# Editing a nanobody against a NifU family Fe-S cluster assembly protein

The target is a SUF system NifU family Fe-S cluster assembly protein from a Verrucomicrobiota bacterium.

Target sequence: MMDIDELYQSIILDHSKRPRNFGELPPPATKGEGYNPACGDEVTVFVKEAPDHTVEQIRFTGQACAICMASTSLMTTQVKGKTVADALKLKESFVQFLTTEAEPPKGLGNLLALSGVKKFPQRLKCATLGWHAFSEALKNARD

Starting nanobody, numbered sequentially along the chain: QVQLQESGGGLVQPGGSLRLSCAASGTTSVILFRGWYRQAPGKERELVASIFFAGSITYAESVEGRFTISRDNVKNTLYLQMNSLKPEDTAMYYCRDYIYDSWGQGTQVTVSS

In silico complex, binder last:
């Protein structure tokens, strides 16, 4: 029987090697950028918001470590079709999960695969960079 | 691409110890997804030890209690401390990267009675 840590690692490997929603979106999609100077990770997230304020389309590009690539790929699968409000709530839940010893909040899904980040606080920025770029893209859409 | 360089092998008497190192370099400097494998002459390559990202460790039954895997994420290096070595531990030892599906060149461990 596969150990849960082994299953979680396989999810990270899959999403880092075969990132979902990888690529750009043309206008009217907006973009947000993230850069981590400690490791050189960089990502760009492209978002098109529907008139009902759901995440209609999302894609990303970047050159980054396996943690950042997997986290951003997982993010895109989790936020597509959600309202912007729910997607940002999920971001908050995910960051709280990584930074506290509390029980994981409901609704994280495969983001739980990143639980190992708790043991590497210096990797927190890797795991959250795509989410911050996503927030930036949403902010830029309203400007 | 990642490049893997194993070192630390050699000839040792039964009961002896060796410490293997696997240094990783490449465009992605933080490589957290590696394990140790070995291949004896005429046998298939087998997993010796792996440390998962979340920290769980798996050892082959034949080495448990004698071998210890560890990692140094700052130096980007994976280690295998091998104690109480036996002739059946004689093999070429390989470091594997799971992200790039890469192998090092290997380091020979020979335990001679």
């Amino acid at each position: 029987m596969m150990d849960i840590d082994e299953l979680y690692q396989s999810i990270i490997l899959d999403h880092s090697k075969r990132p979902r929603n990888f690529g750009e979106l043309p206008p009217p999609a907006t973009k947000g950028e993230g850069y981590n100077p400690a490791c050189g990770d960089e990502v760009t997230v492209f978002v098109k918001e529907a008139p009902d304020h759901t995440v209609e389309q999302i894609r990303f590009t970047g050159q980054a470590c396996a943690i950042c690539m997997a986290s951003t790929s997982l993010m895109t699968t989790q936020v597509k079709g959600k309202t912007v409000a729910d997607a940002l709530k999920l971001k908050e839940s995910f960051v709280q999960f990584l930074t506290t010893e509390a029980e994981p909040p409901k609704g994280l899904g495969n983001l739980l695969a990143l639980s190992g980040v708790k043991k590497f606080p210096q990797r927190l920025k890797c795991a959250t960079l795509g989410w911050h770029a996503f927030s930036e893209a949403l902010k830029n859409a309203r400007d | 691409q990642v490049q893997l360089q194993e070192s630390g092998g050699g000839l040792v008497q039964p009961g002896g110890s060796l410490r293997l190192s696997c240094a990783a370099s490449g465009t992605t400097s933080v490589i957290l997804f590696r394990g140790w494998y070995r291949q004896a002459p005429g046998k298939e390559r087998e997993l010796v030890a792996s440390i998962f990202f979340a920290g769980s460790i798996t050892y082959a039954e034949s080495v448990e209690g004698r071998f210890t895997i560890s990692r140094d994420n700052v130096k980007n290096t994976l280690y295998l401390q091998m104690n109480s070595l036996k002739p059946e531990d004689t093999a070429m030892y390989y470091c594997r990267d799971y992200i790039y599906d890469s192998w090092g060149q290997g380091t020979q461990v020979t335990v001679s009675s």

All structures and outcomes here are model predictions, untested by experiment.

## V30→D, F33→H, D101→E

In the binder's CDR1, V30 rests against target R123 and F33 covers Q9, I12 and L13, while CDR3's D101 pairs with target K17. How does a candidate with V30→D, F33→H and D101→E compare with the start?

Prediction: It is computed to be strongly unfavorable, with no reliable binding pose. More polar side chains may suit the greasy target patch poorly, though no single edit can be blamed.

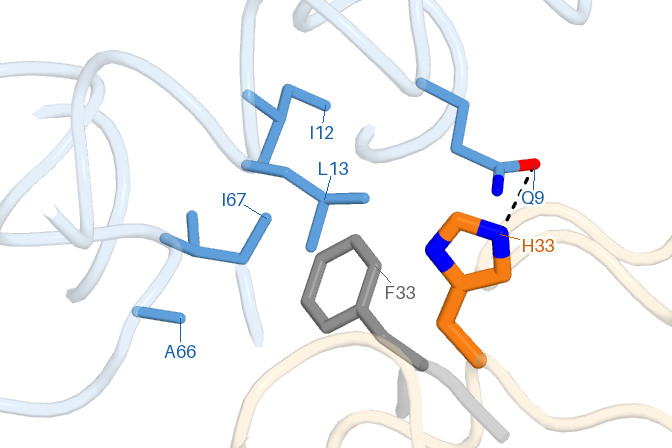
F33→H near target Q9, I12 and L13, with the old side chain gray, the new one orange and target residues blue. These views use one predicted model apiece and draw its polar contacts as dashes; a bond that most other predictions lack is treated as absent in the text.

## I51→Y, F52→Y, A54→S

In CDR2, I51 makes no lasting target contact, F52 lies against target D5, E6 and Q9, and A54 meets D5 and hydrogen-bonds through its backbone to K119. What follows from I51→Y, F52→Y and A54→S?

Prediction: The candidate is predicted to be damaging, and its placement is uncertain. Each edit adds a hydroxyl and some bulk, which this loop may lack room for.

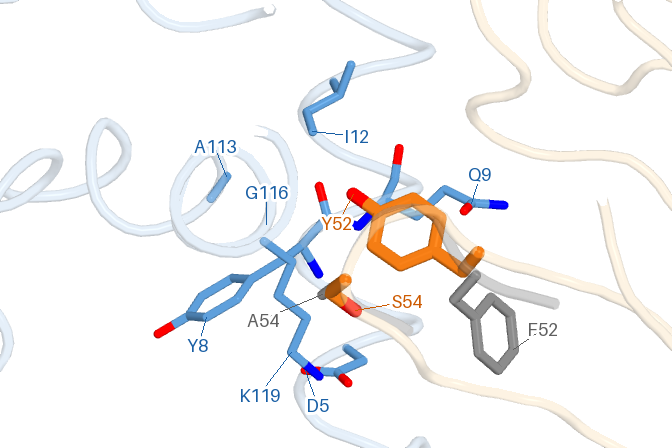
F52→Y and A54→S overlaid on the earlier pose, near target D5, Q9 and K119.

## F53→Q, I99→Y, D101→W

Binder F53 nestles among target I12, I67, G116, V117 and F120, its backbone bonded to Q9. Binder I99 touches target L13 and A66, and D101 pairs with K17. How do F53→Q, I99→Y and D101→W fare?

Prediction: Together they are computed to be very unfavorable, and no dependable complex emerges. Putting an amide in a hydrophobic pocket and giving up a salt bridge are both plausible costs.

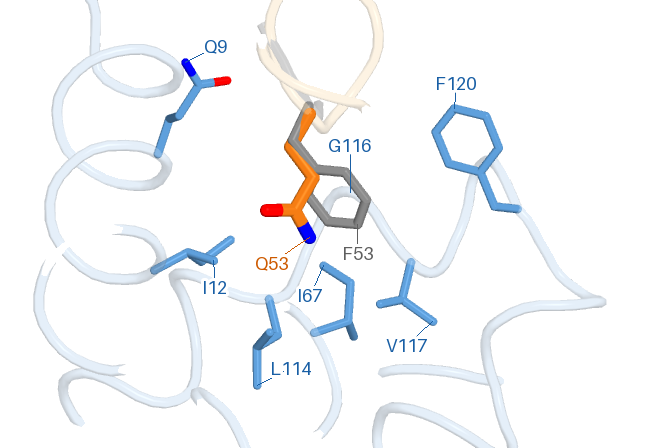
F53→Q overlaid on the earlier pose, among target I12, I67, V117 and F120.

## F52→L, G55→D, S56→M

Binder F52 contacts target D5, E6 and Q9, G55 grazes D5 and K119, and S56 hydrogen-bonds to D5. What happens with F52→L, G55→D and S56→M?

Prediction: The set is predicted to be severely damaging, leaving the pose unresolved. Methionine cannot replace serine's hydroxyl, and the new aspartate may be repelled by target D5.

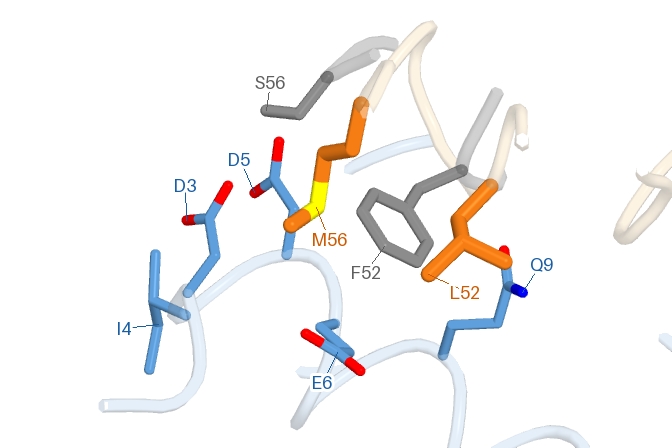
S56→M and F52→L overlaid on the earlier pose, beside target D3, D5, E6 and Q9.

## F33→I, A54→I, I99→V

Binder F33 and I99 share target L13, and A54 sits by target D5 and K119. What do the aliphatic replacements F33→I, A54→I and I99→V do?

Prediction: They are computed to be highly unfavorable, with no trustworthy pose. Hydrophobicity alone seems insufficient: positions 33 and 99 shrink, while a branched side chain may crowd position 54.

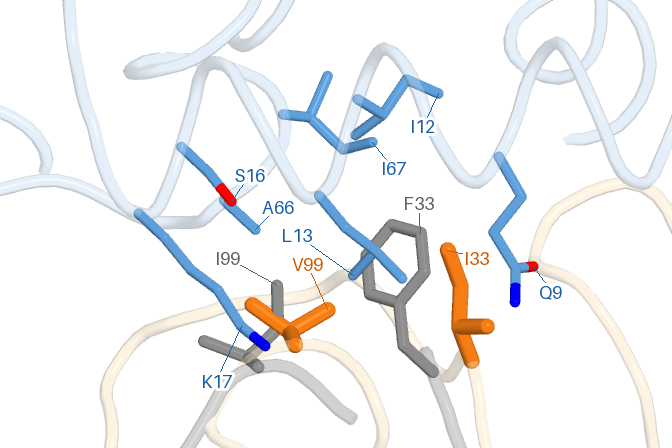
F33→I and I99→V overlaid on the earlier pose, near target I12, L13 and A66.

## V30→Y, F53→L, G55→R

Binder V30 touches target R123, F53 fills the pocket between I12 and F120, and G55 skims D5 and K119. How does V30→Y with F53→L and G55→R compare?

Prediction: This candidate is predicted to be very damaging, and the model cannot place it with confidence. Leucine may underfill the pocket, though either enlarged side chain could also be responsible.

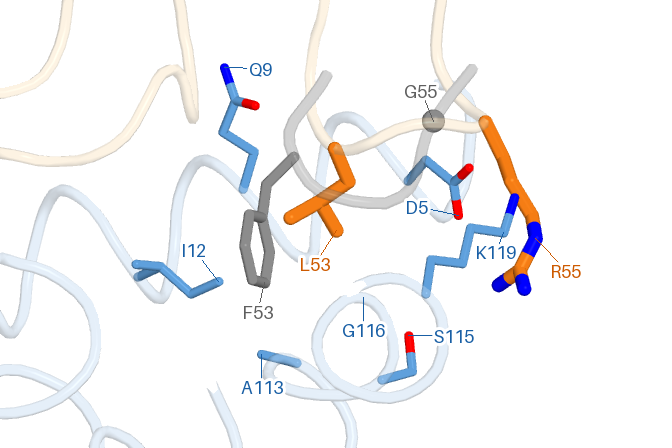
F53→L and G55→R overlaid on the earlier pose, near target D5, I12, G116 and K119.

## F53→S, A54→L, I99→Q

Binder F53 occupies that pocket, A54 adjoins target D5 and K119, and I99 leans on L13 and A66. What comes of F53→S, A54→L and I99→Q?

Prediction: The combination is computed to be strongly unfavorable and yields no convincing pose. Serine probably leaves the pocket largely empty, and leucine may be too big next door.

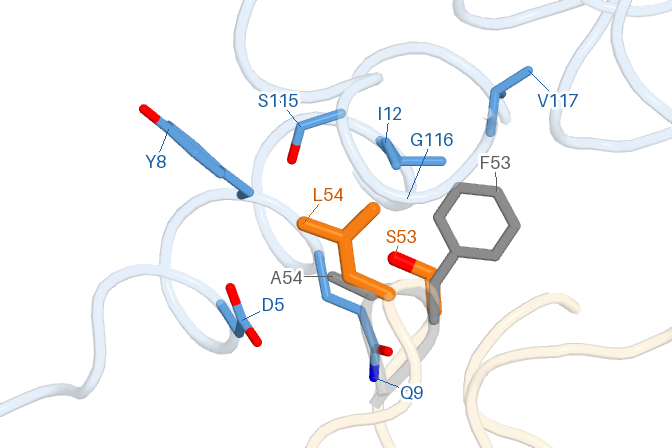
F53→S and A54→L overlaid on the earlier pose, near target D5, I12, G116 and V117.

## A54→G, Y98→Q, I99→L

Binder A54 borders target D5 and K119. In CDR3, Y98 touches target L13 and bonds through its backbone to K17, while I99 meets L13 and A66. What is the effect of A54→G, Y98→Q and I99→L?

Prediction: These edits are predicted to be advantageous, and the candidate replaces the start as the incumbent. G54 only brushes target D5, G116 and K119, Q98 hydrogen-bonds to Q9, and L99 contacts L13, K17 and A66. Binder L32 reaches target I67, although D101 loses its salt bridge. The new hydrogen bond or a less crowded CDR2 may explain the gain.

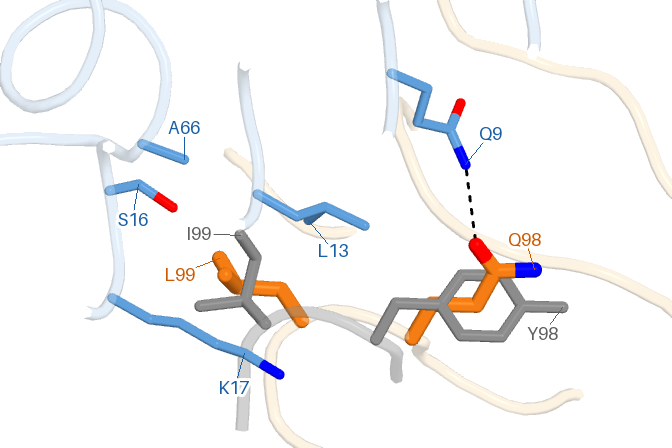
I99→L and Y98→Q beside target Q9, L13, K17 and A66.

## V30→I, T58→K, L99→T

In the incumbent, neither V30 nor CDR2's T58 keeps a steady hold on the target, while L99 lies against target L13, K17 and A66. How do V30→I, T58→K and L99→T fare?

Prediction: The candidate is computed to be favorable and becomes the incumbent. The backbone of I30 bonds to target R123, and K58 forms a salt bridge with E6. T99 retains only glancing contacts, and binder L32 leaves target I67. A positive charge facing the target's acidic N-terminal stretch plausibly outweighs the lost packing, but its share is not isolated.

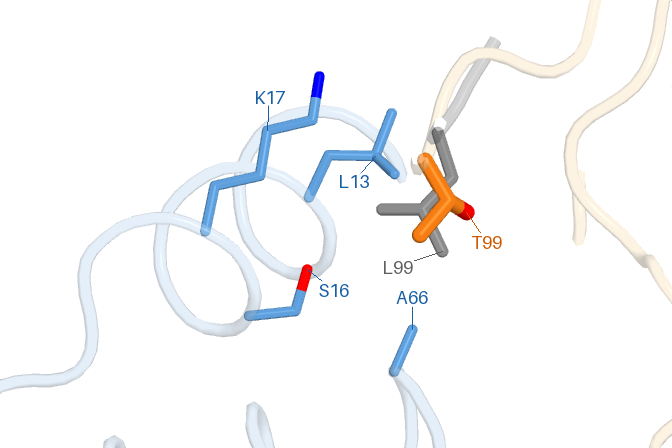
L99→T beside target L13, K17 and A66.

## S56→R, K58→S, T99→I

Binder S56 now hydrogen-bonds to target D3 and D5, K58 pairs with E6, and T99 lightly touches L13, K17 and A66. What about S56→R, K58→S and T99→I?

Prediction: This is predicted to be heavily damaging, with no credible pose. Arginine might complement the acids in charge, but it probably cannot reproduce serine's short-range bonds, and the lysine that paired with E6 is gone.

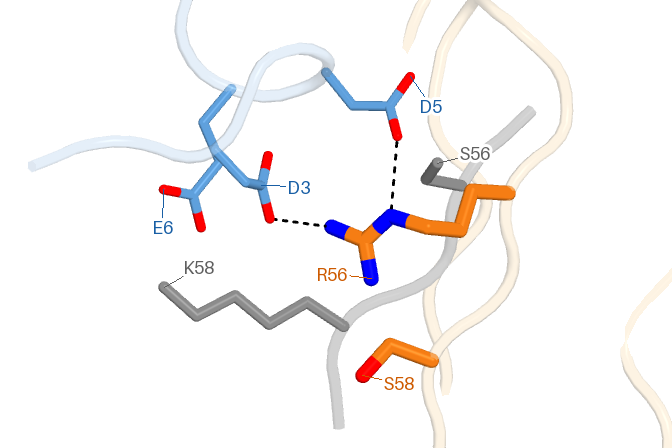
S56→R and K58→S near target D3, D5 and E6.

## S29→W, G54→Y, T99→D

Three binder residues make only faint contacts: CDR1's S29 with target C39, C65 and R123, G54 with D5, G116 and K119, and T99 with L13, K17 and A66. What do S29→W, G54→Y and T99→D bring?

Prediction: They are computed to be very unfavorable, despite many new contacts. W29 meets target Q122 and R123, Y54 lodges against D5, Y8, S115 and G116 with several hydrogen bonds, and D99 pairs with R123. However, binder Q98 loses its bonds to target Q9 and K17, R71 leaves F120, and R96 approaches the like-charged K17. The edits may push the binder into a poorer orientation.

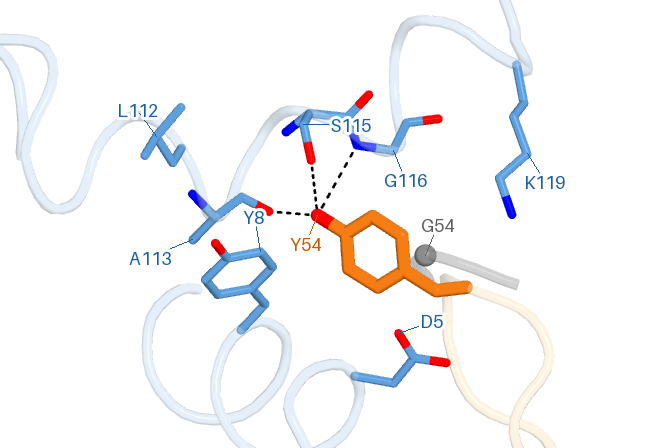
G54→Y near target D5, Y8, S115 and G116.

## F53→N, G54→Y, T99→L

Binder F53 still sits among target I12, I67, G116, V117 and F120, while G54 and T99 graze the surface. How does a candidate with F53→N, G54→Y and T99→L do?

Prediction: It is predicted to be severely damaging, and no pose is well supported. Leucine 99 appeared in an earlier incumbent, so suspicion falls mainly on the polar pocket residue and its bulky neighbor.

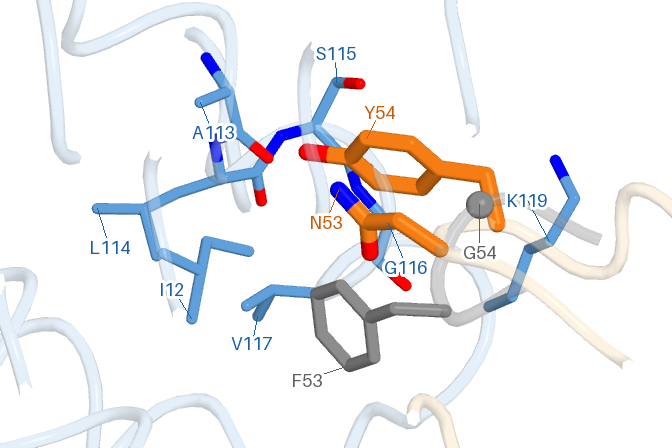
F53→N and G54→Y overlaid on the earlier pose, near target I12, G116, V117 and K119.

## I57→T

Binder I57, in CDR2, has no persistent contact with the target. What does I57→T do alone?

Prediction: The edit is computed to be strongly favorable, giving a new incumbent. T57 also stays off the target, yet CDR1 shifts. The backbone bond to target R123 passes from binder I30 to T28, I30 gains target F120, L32 trades F120 for I12, and F33 stops packing against Q9. The effect is presumably indirect, and the contacts do not explain its size.

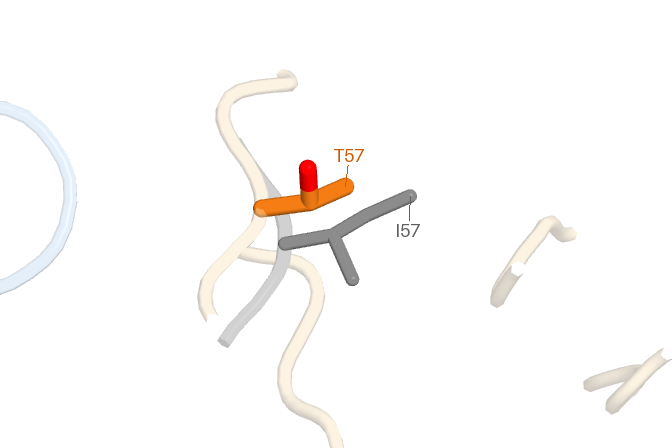
I57→T, with no target residue close enough to be drawn.

## F33→T

Binder F33 now engages the target only through a backbone hydrogen bond to Q9. What happens with F33→T?

Prediction: The edit is predicted to be very damaging. T33 touches and hydrogen-bonds to target Q9, binder L32 gains A66 and F52 gains Q9, but the salt bridge from binder R34 to target E6 disappears. The ring may help position its neighbors, a role that histidine and isoleucine might also fill poorly.

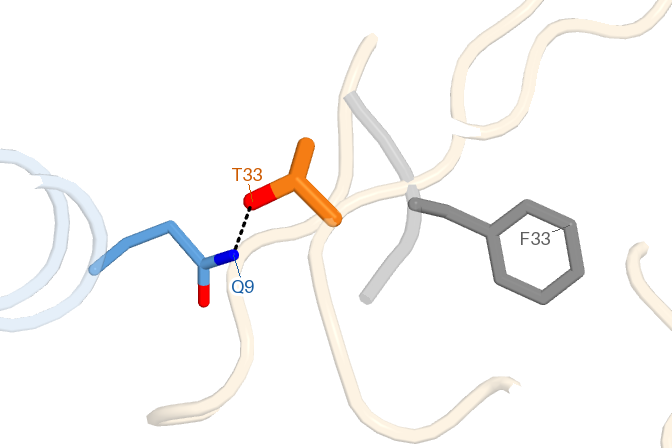
F33→T beside target Q9.

## I30→V, G54→H, G55→Y

Binder I30 fits against target I67, F120 and R123, while G54 and G55 both skim D5 and K119. How do I30→V, G54→H and G55→Y compare?

Prediction: This candidate is computed to be highly unfavorable. V30 merely brushes target C65 and R123, H54 hydrogen-bonds to D5 and touches G116, and Y55 grazes F120. Binder S56 loses its bond to target D3 and its backbone bond to D5, and N73 loses its bond to K119. Replacing both glycines may displace the turn, while valine gives up hydrophobic contact.

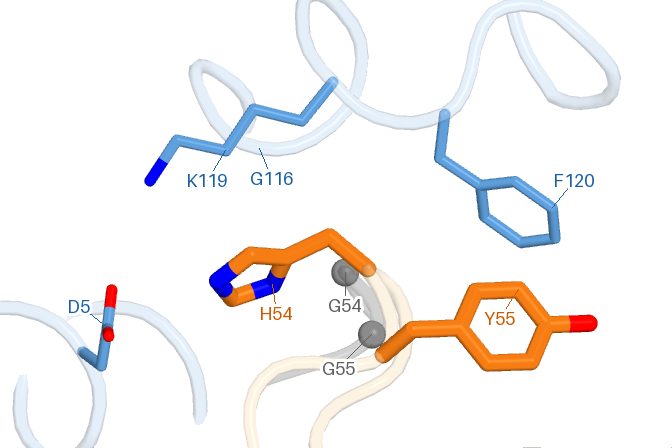
G54→H and G55→Y near target D5, G116, K119 and F120, with the old binder overlaid on the new pose.

## F52→R

Binder F52 rests against the acidic target residues D5 and E6. What is the effect of F52→R?

Prediction: On its own, it is predicted to be severely damaging, with no reliable pose. Opposite charge is evidently not enough, and the flat, nonpolar ring may supply a shape that the loop needs.

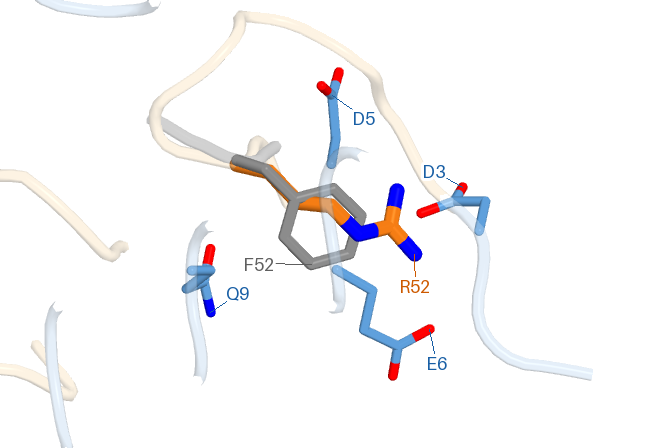
F52→R near target D3, D5, E6 and Q9.

## What the predictions favor

The best design is the I57→T candidate, which carries V30→I, A54→G, I57→T, T58→K, Y98→Q and I99→T. It is computed to be far more favorable than the start, with a confidently modelled interface.

Final sequence: QVQLQESGGGLVQPGGSLRLSCAASGTTSIILFRGWYRQAPGKERELVASIFFGGSTKYAESVEGRFTISRDNVKNTLYLQMNSLKPEDTAMYYCRDQTYDSWGQGTQVTVSS

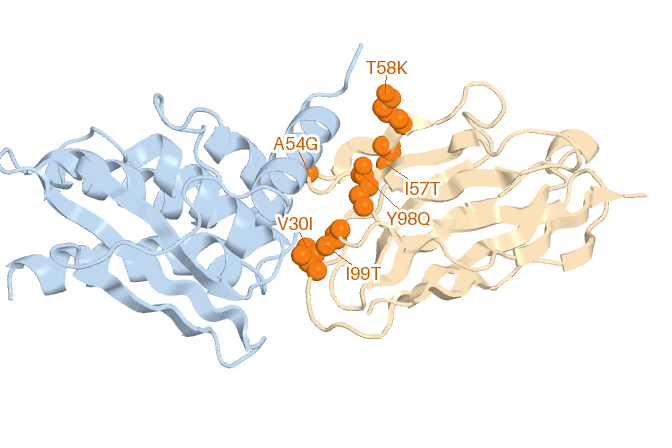
The final complex, with the target pale blue, the binder pale orange and side chains that differ from the start as orange spheres.

The predictions favor a hydrophobic center. Binder F53 fills the pocket of target I12, I67, G116, V117 and F120, flanked by I30 against I67 and F120 and by L32 against I12 and L13. Framework R71 and N73 also rest on target F120. Every candidate replacing F53 fares much worse, though always alongside other edits.

Around that center, they favor well-placed polar groups: binder S56 for target D3 and D5, R34 and K58 for E6, Q98 for Q9, and D101 for K17. Threonine at 57 is the one gain traced to a single edit, although it makes no steady target contact.

They disfavor threonine in place of binder F33, arginine in place of F52, and probably bulk at 54 and 55, where glycines do best. Extra contacts or an opposite charge do not appear worth disturbing the existing fit.